The starting design was a 66-residue minibinder against a B30.2/SPRY domain-containing protein from Percomorphaceae. All structures and binding effects described here were computed, not measured.

Target sequence: MKEKMEYMVSYTPLILNPNTAHPGLILYEGLTTMRVGDRQQLPDNPERFDHLYFALSSKGFDSGKHSWDVEVGDNRGWSLGVLAESDQRKGNIRSGLWGLGYSQGQYYAGSSADPEAALSVDKKYKRIRLNLDWAKGNLSFSDADTGKHIHTFTNTCSEKVFPFFATVIKYPIKLLPAKFSLSVKQNI

Starting design: MDEIEKAVKAVKKFMRSKGEKVNSFYWIVKVPSEFPDEEDKVFREIIENEDELEEVFRRIFEKIQQ

Predicted starting complex, target first:
């Protein structure tokens, strides 16, 4: 008998950690969406960014391979990447950041060790896929729609890292769901 | 309604539609790899009782999210 069902299940691999978010960031939709809004009266706890408009995911990684997709849409001022656990949350000095940014029509890639450099890119990406191979120290960025490669950092991750998400404008960025498929059939 | 609960209901409906003569169901769960040079993860189960469904889904999600 060949009868079976197929079903796609969606799930949320990452959520934003509200205790890390700069007070000018509004987090919503189950902590998967963020945008700039009116500055909130939030605690100045040690893990909260107070200068950079950053938020971290609740999960960090110290092993394995991980992937997450971010919808940036038409947002004209954003950055995505990973931040070392030990890096400072206060001020604008960073020692463990690797990130891809977009500002004023231009893509930039930079880390704390290397100067930010403009990328030669001939299209605007709506959805960005980040792939982290912690053991190899590779963080790569690609177009989530087509798989086209954008940029790769090597020699990353000497300690636990957290995905970071940043925006300076009101247009939201969204952490996208992942999916898996299920096939079920009779065991005749 | 939670996407997991919807999936459980859909599978229960499928299992029930096969009547009392069916002893077990063969499951294949495929998690697409987001890394271009890696194969998808595949989990295979044989399930005899719909009461097992929620626990099976819980185990799958734990493996995917760790």
């Amino acid at each position: 008998m060949k009868e079976k069902m197929e079903y796609m299940v969606s799930y949320t691999p990452l959520i934003l950690n509200p205790n890390t978010a700069h007070p000018g960031l509004i987090l919503y939709e189950g902590l998967t969406t963020m945008r700039v809004g009116d500055r909130q009266q939030l605690p100045d706890n040690p893990e909260r960014f107070d200068h950079l408009y950053f938020a971290l995911s609740s999960k960090g990684f110290d092993s394995g391979k991980h992937s997450w997709d971010v919808e940036v849409g038409d947002n004209r001022g954003w950055s995505l990447g990973v931040l070392a656990e030990s890096d400072q949350r206060k001020g604008n000095i960073r020692s463990g950041l690797w990130g891809l940014g977009y500002s004023q029509g231009q893509y930039y890639a930079g880390s704390s060790a290397d100067p930010e450099a403009a990328l030669s890119v001939d299209k605007k990406y709506k959805r960005i896929r980040l792939n982290l191979d912690w053991a190899k120290g590779n963080l790569s960025f690609s177009d989530a729609d087509t798989g086209k490669h954008i940029h790769t950092f090597t020699n990353t991750c000497s300690e636990k890292v957290f995905p970071f998400f940043a925006t300076v404008i009101k247009y939201p960025i969204k952490l996208l769901p992942a999916k898996f498929s299920l096939s079920v059939k009779q065991n005749i | 309604m939670d996407e997991i609960e919807k999936a459980v209901k859909a599978v229960k409906k499928f299992m029930r539609s096969k009547g009392e003569k069916v002893n077990s169901f063969y499951w294949i769960v495929k998690v697409p790899s987001e890394f271009p040079d890696e194969e998808d993860k595949v989990f295979r189960e044989i399930i005899e009782n719909e009461d097992e469904l929620e626990e099976v889904f819980r185990r799958i999600f734990e493996k995917i999210q760790q």

The binder's strand lay alongside the target's last strand, with Y26, I28 and K30 making backbone hydrogen bonds to target K185, S183 and S181. Its first helix covered target M5, Y7 and V184, and its second leaned on target Y11, F180 and L182. In the loop after the strand, E34 and E38 formed salt bridges with target R129 and K65, while F35 nestled against target K65, H66, N131 and L132.

Round 1 tried A7->Y, K30->E and P32->E, a set predicted to be strongly affinity-reducing. The small A7 had rested against target Y7, K30 had paired with target S181, and P32 had grazed target K179 and F180. The variant could not be placed reliably, so its contacts offered no explanation.

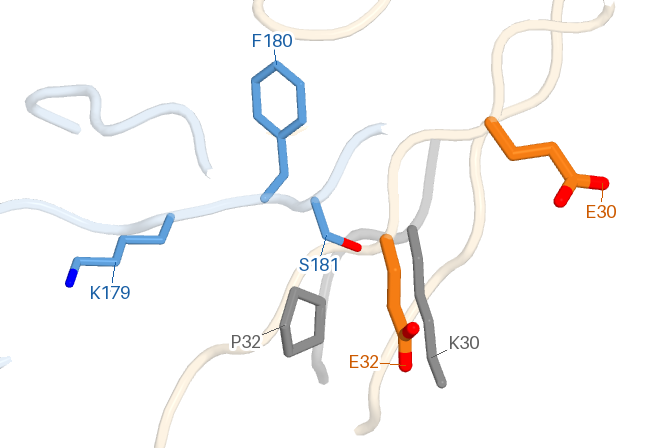
K30->E and P32->E overlaid on the earlier pose near target K179, F180 and S181, with old side chains gray, new ones orange and target residues blue. Only one of the repeated predictions is pictured each time, with dashes for its possible hydrogen bonds; a bond that most other predictions lack is treated as absent in the text.

Round 2 paired K30->N with E34->Q and amounted to a large predicted setback. The changes shortened the strand residue opposite target S181 and removed the charge that had paired with target R129. No dependable complex emerged to show which mattered.

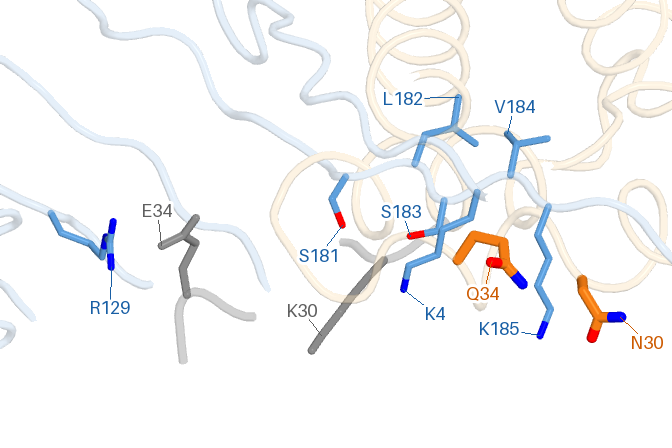
E34->Q and K30->N overlaid on the earlier pose, with target R129, S181 and S183.

Following E34->Q and E55->R in round 3, the modelled complex was more stable. Q34 gave up the salt bridge but stayed against target R129 and gained hydrogen bonds to target S67 and D69. A neutral amide may suit a patch that holds both a positive and a negative charge. Position 55, on the second helix, had no lasting target contact before or after, though it may have contributed indirectly. Both changes entered the working design.

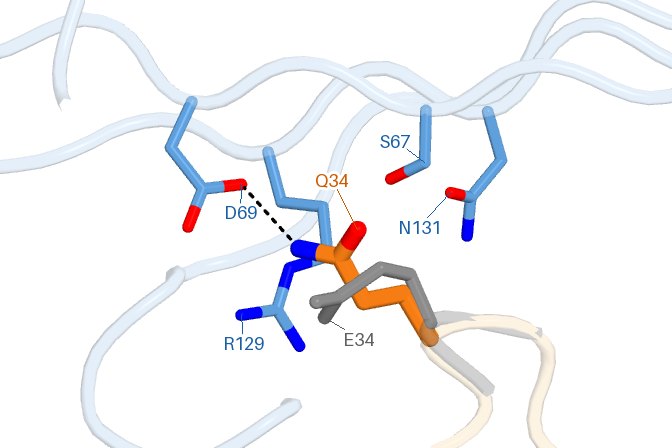
E34->Q among target S67, D69, R129 and N131.

For round 4's variant, with F25->Y, I28->T and F57->L, predicted affinity rose over the working design. Y25 kept a ring against target V184 and Q186, T28 kept the backbone bond to target S183, and L57 still met target F180. Threonine favors strands and may suit a partly exposed site, but such similar contacts did not explain the gain. All three changes were carried forward.

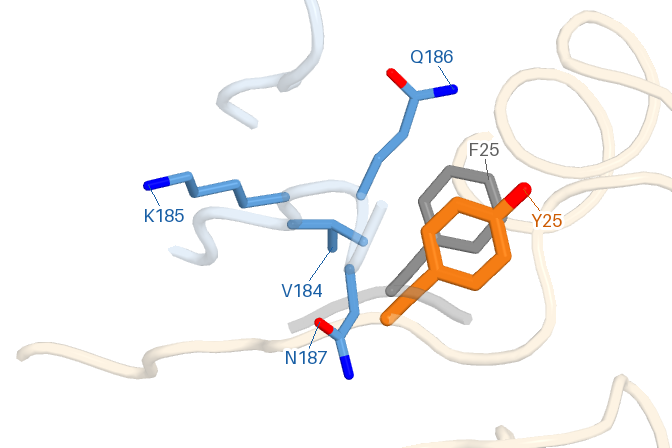
F25->Y beside target V184, K185, Q186 and N187.

In round 5, modelling suggested that with F14->L, T28->S and E38->M the binder lost much of its affinity. F14, on the first helix, had spanned target E3, K4, M5 and V184. Losing that ring, the strand-favoring branch of T28 or the E38 salt bridge to target K65 could each have hurt, but there was no trustworthy bound structure to check.

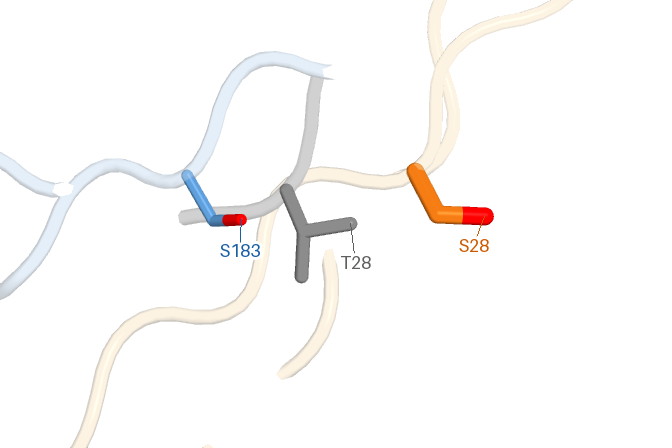
T28->S overlaid on the earlier pose beside target S183.

For K6->R and Y25->E in round 6, the computed binding verdict was very unfavorable. Position 6 only brushed target Y7 either way. Y25 had lain against target V184 and Q186, whereas E25 hardly reached them, and the binder's F14 and K18 lost their hold on those residues too. A charged side chain was probably a poor replacement for a ring beside valine.

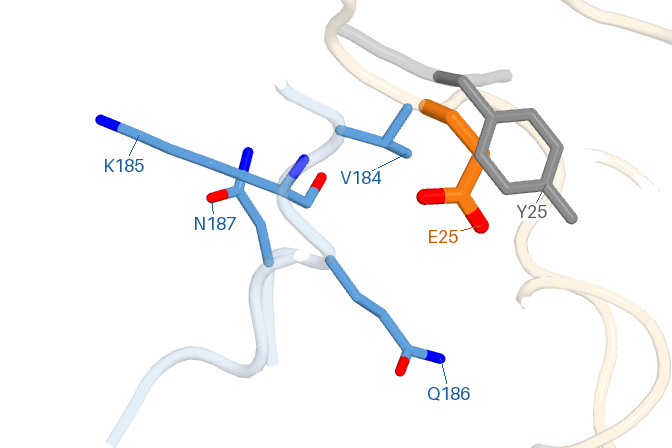
Y25->E beside target V184, K185, Q186 and N187.

Round 7 combined F14->I, Q34->R and P36->H, which were predicted to reduce affinity sharply. I14 touched target M5 and Y7 but not E3, K4 or V184, and the binder's V11 came away from target M5 and V184. R34 gained a salt bridge to target D69 but sat near the like charge of target R129, while H36 lost proline's faint contact with target N131. Poorer helix packing and repulsion may have outweighed the new attractions.

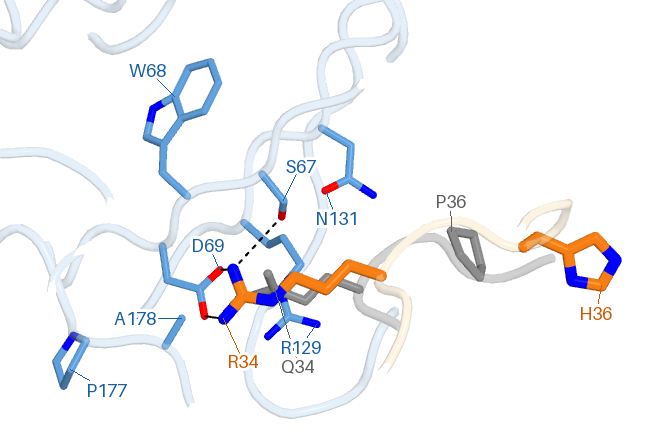
Q34->R and P36->H near target S67, D69, R129 and N131.

Round 8 brought A7->I, F14->L and P32->Q, in sum a major predicted setback. It added bulk against target Y7, removed the ring over target M5 and V184, and replaced a rigid loop residue. No reliable binding arrangement was found. F14->L had also featured in round 5, casting suspicion on it without isolating it.

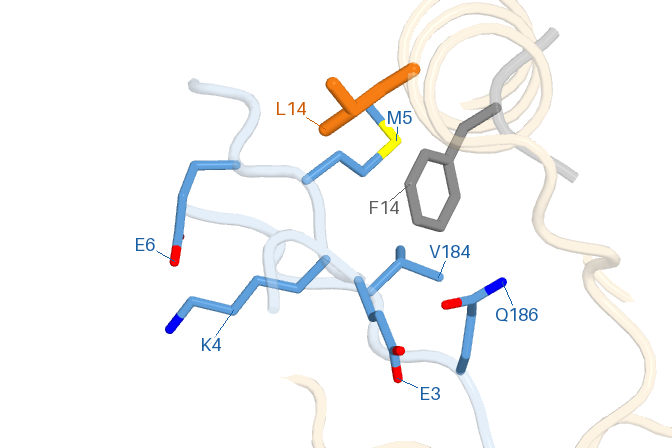
F14->L overlaid on the earlier pose near target E3, K4, M5 and V184.

After F35->G and E38->R in round 9, the modelled complex was far less stable. Glycine kept none of the ring's contacts with target K65, H66, N131 and L132. R38 found a hydrogen bond to target N131, but the reversed charge ended the salt bridge to target K65. The loop had probably lost both a nonpolar anchor and an electrostatic one.

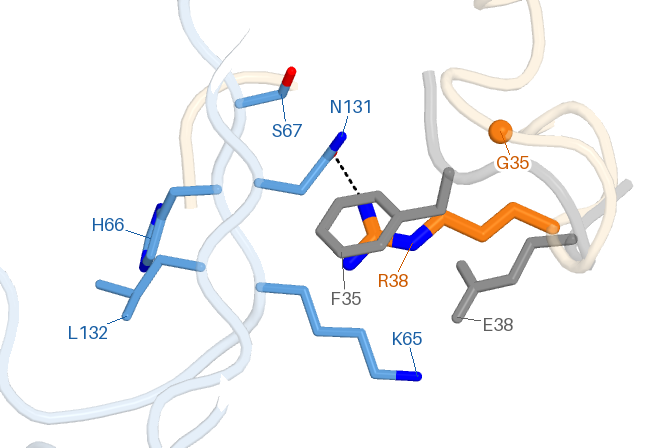
F35->G and E38->R near target K65, H66, N131 and L132.

With F35->Y and F61->M in round 10, predicted affinity fell below that of the working design. Y35 added hydrogen bonds to the backbone of target L132 and D133 but left target H66, and the binder's Q34 lost its backbone bond to target N131. On the second helix, M61 still touched target Y11 and F180. The new bonds may not have repaid a disturbed loop or the more flexible methionine.

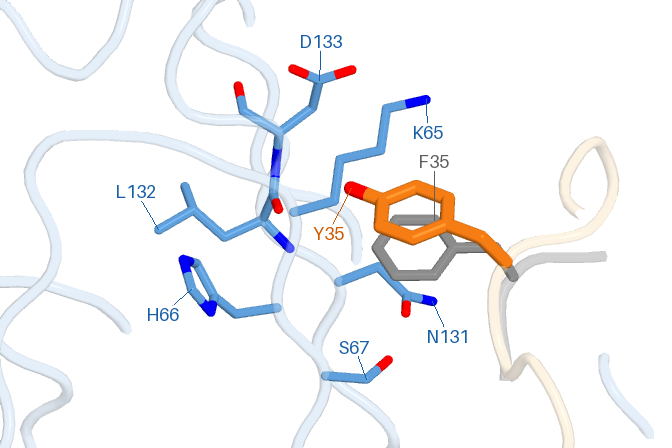
F35->Y among target K65, H66, N131, L132 and D133.

Modelling of V11->M and P36->S in round 11 suggested a large loss of affinity. V11 had fitted against target M5 and V184, and P36 had just skimmed target N131. Methionine might crowd the helix contact and serine might loosen the loop, but the variant's placement was too uncertain to tell.

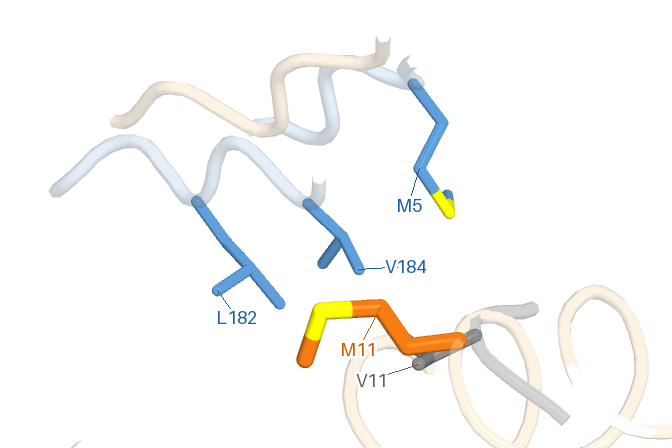
V11->M overlaid on the earlier pose near target M5, L182 and V184.

Round 12 looked at F35->W and L57->V, and the predicted effect on binding was unfavorable. W35 traded target H66 for D133 and hydrogen-bonded to target S67. Meanwhile the binder's Q34 lost its own bond to that serine, and E38 no longer pressed against target K65. V57 kept target F180 and added L182. The larger ring may have gained its contacts at its neighbors' expense.

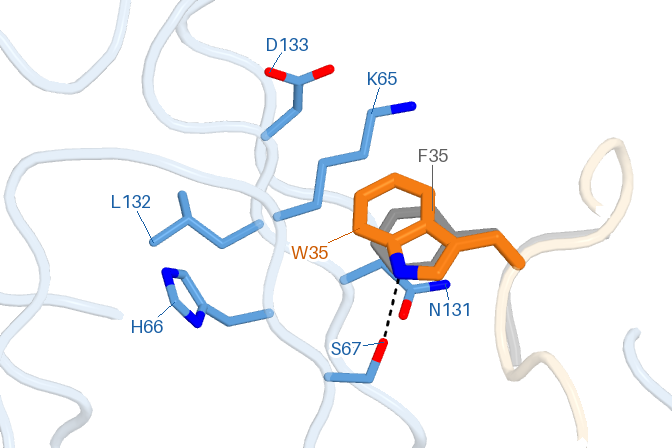
F35->W among target K65, H66, S67, N131 and D133.

Round 13's E3->K, V31->A and Q34->M came out as strongly affinity-reducing in the prediction. The binder's E3 had touched target S10, V31 had rested on target F180, and Q34 had made a hydrogen bond to target S67 that methionine is ill suited to replace. Without a credible complex, the cause stayed open.

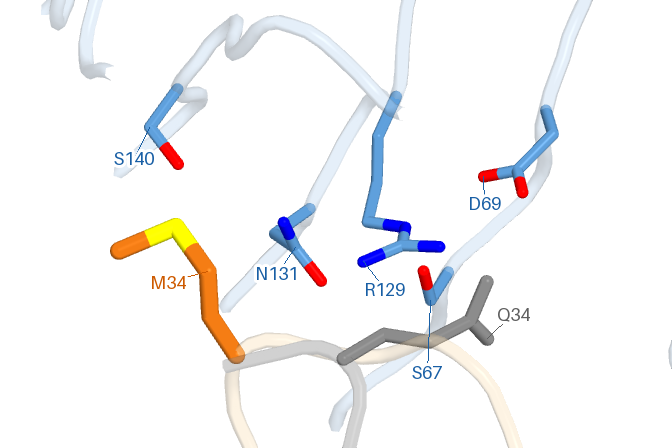
Q34->M near target S67, D69, R129 and N131.

Round 14 introduced V11->W, F61->Y and I64->F, together a predicted setback. Despite its size, W11 only grazed target M5 and V184, where valine had sat snugly. Y61 added target V9, and F64 met target Y11 rather than F180. Farther along, the binder's K18 and V22 left target Q186, and S24 lost a hydrogen bond to target N187. The extra bulk may have eased that end of the interface apart.

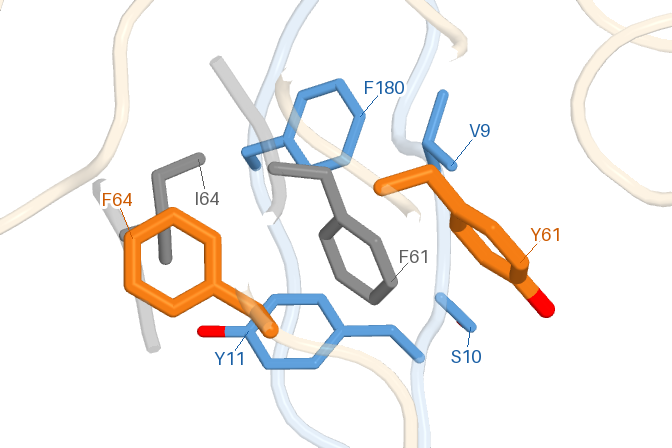
F61->Y and I64->F near target V9, S10, Y11 and F180.

Following F14->Y, K18->L and V29->A in round 15, the complex was predicted to be much less stable. These put a hydroxyl on the ring by target M5 and V184, made the contact with target Q186 nonpolar, and trimmed a side chain lying on target F180. Each was a plausible cost, but the model gave no clear binding position to distinguish them.

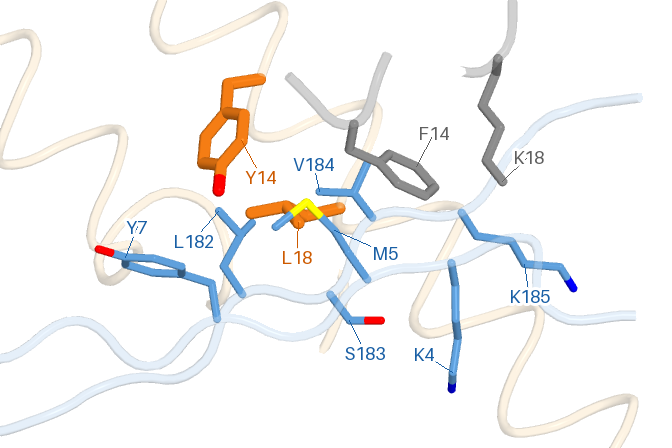
F14->Y and K18->L overlaid on the earlier pose near target K4, M5, Y7 and V184.

For the W27->L and K30->N variant of round 16, predicted affinity rose. W27 had touched target L182 and V184, whereas L27 met only L182, and the binder's L57 shifted from target F180 to join it. The leucines may have formed a neater nonpolar cluster. N30 kept the backbone bond to target S181, so round 2's result did not reflect a general intolerance of asparagine there. Both changes joined the working design, with neither tested alone.

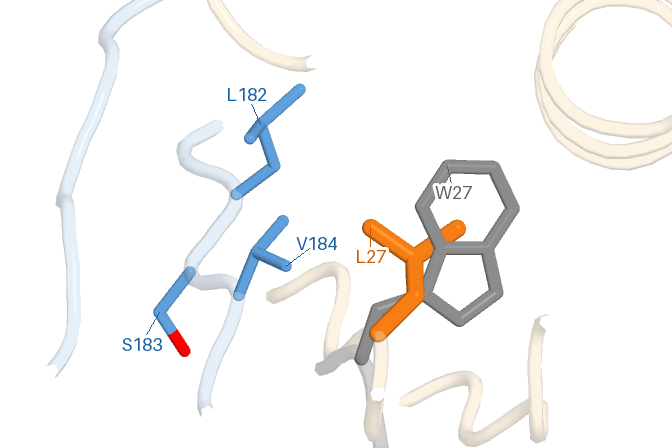
W27->L beside target L182, S183 and V184.

In round 17, modelling suggested that I64->L and Q66->F cost the binder affinity. L64 touched target Y11 and F180 just as isoleucine had, and the terminal residue swapped a glancing contact with target H66 for one with K59. The contacts did not account for the loss.

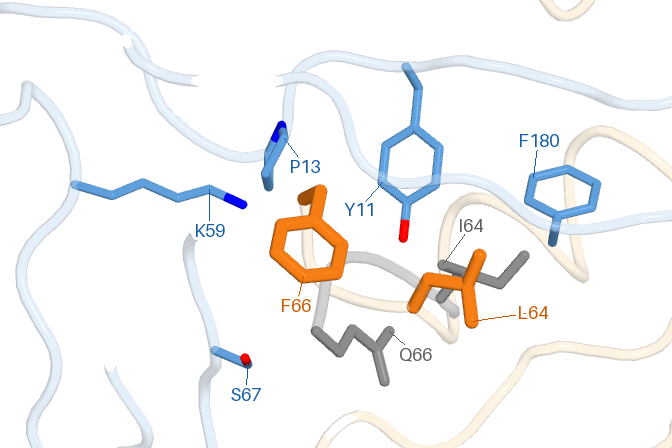
I64->L and Q66->F near target Y11, K59 and F180.

For K18->Q and E39->P in round 18, the computed binding verdict was roughly neutral. Q18 stayed against target Q186 and added hydrogen bonds to it and to the backbone of target K2, while position 39 remained without a persistent contact. Such bonds may simply replace those made with water. Neither change was kept.

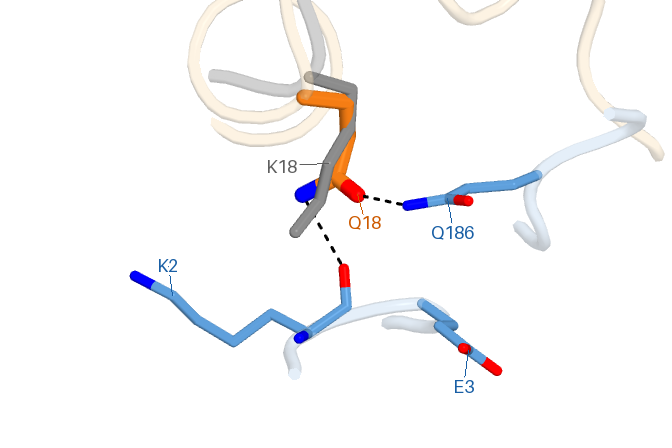
K18->Q near target K2, E3 and Q186.

The best design overall came from round 16 and carried F25->Y, W27->L, I28->T, K30->N, E34->Q, E55->R and F57->L. It was predicted to bind far better than the start, with a confidently modelled interface.

Final design: MDEIEKAVKAVKKFMRSKGEKVNSYYLTVNVPSQFPDEEDKVFREIIENEDELERVLRRIFEKIQQ

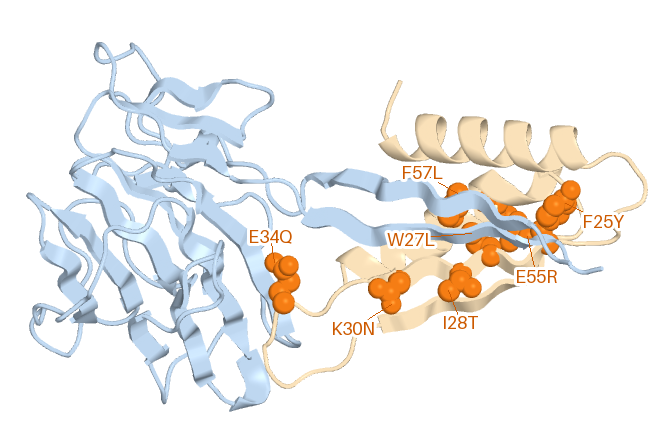
The final complex, with the target pale blue, the binder pale orange and side chains that differ from the start as orange spheres.

The predictions favored a binder that paired its backbone with the target's last strand through positions 26, 28 and 30, with polar T28 and N30 accommodated. Between and around these, they favored a ring at 25 by target V184 and Q186, leucines at 27 and 57 on target L182, and valines at 29 and 31 on target F180. On the helices, the best design kept a small A7 by target Y7, compact V11 and aromatic F14 over target M5 and V184, and F61 and I64 on target Y11 and F180. In the loop, it held a neutral amide at 34, phenylalanine at 35 and an acid at 38 facing target K65.

Because changes always came in groups, the warnings are inferences. The predictions argued against replacing F14, enlarging positions 7 or 11, putting an acid at 25, removing or enlarging the ring at 35, and giving up the negative charge at 38. They favored preserving the close fit of these positions over adding bulk or extra hydrogen bonds.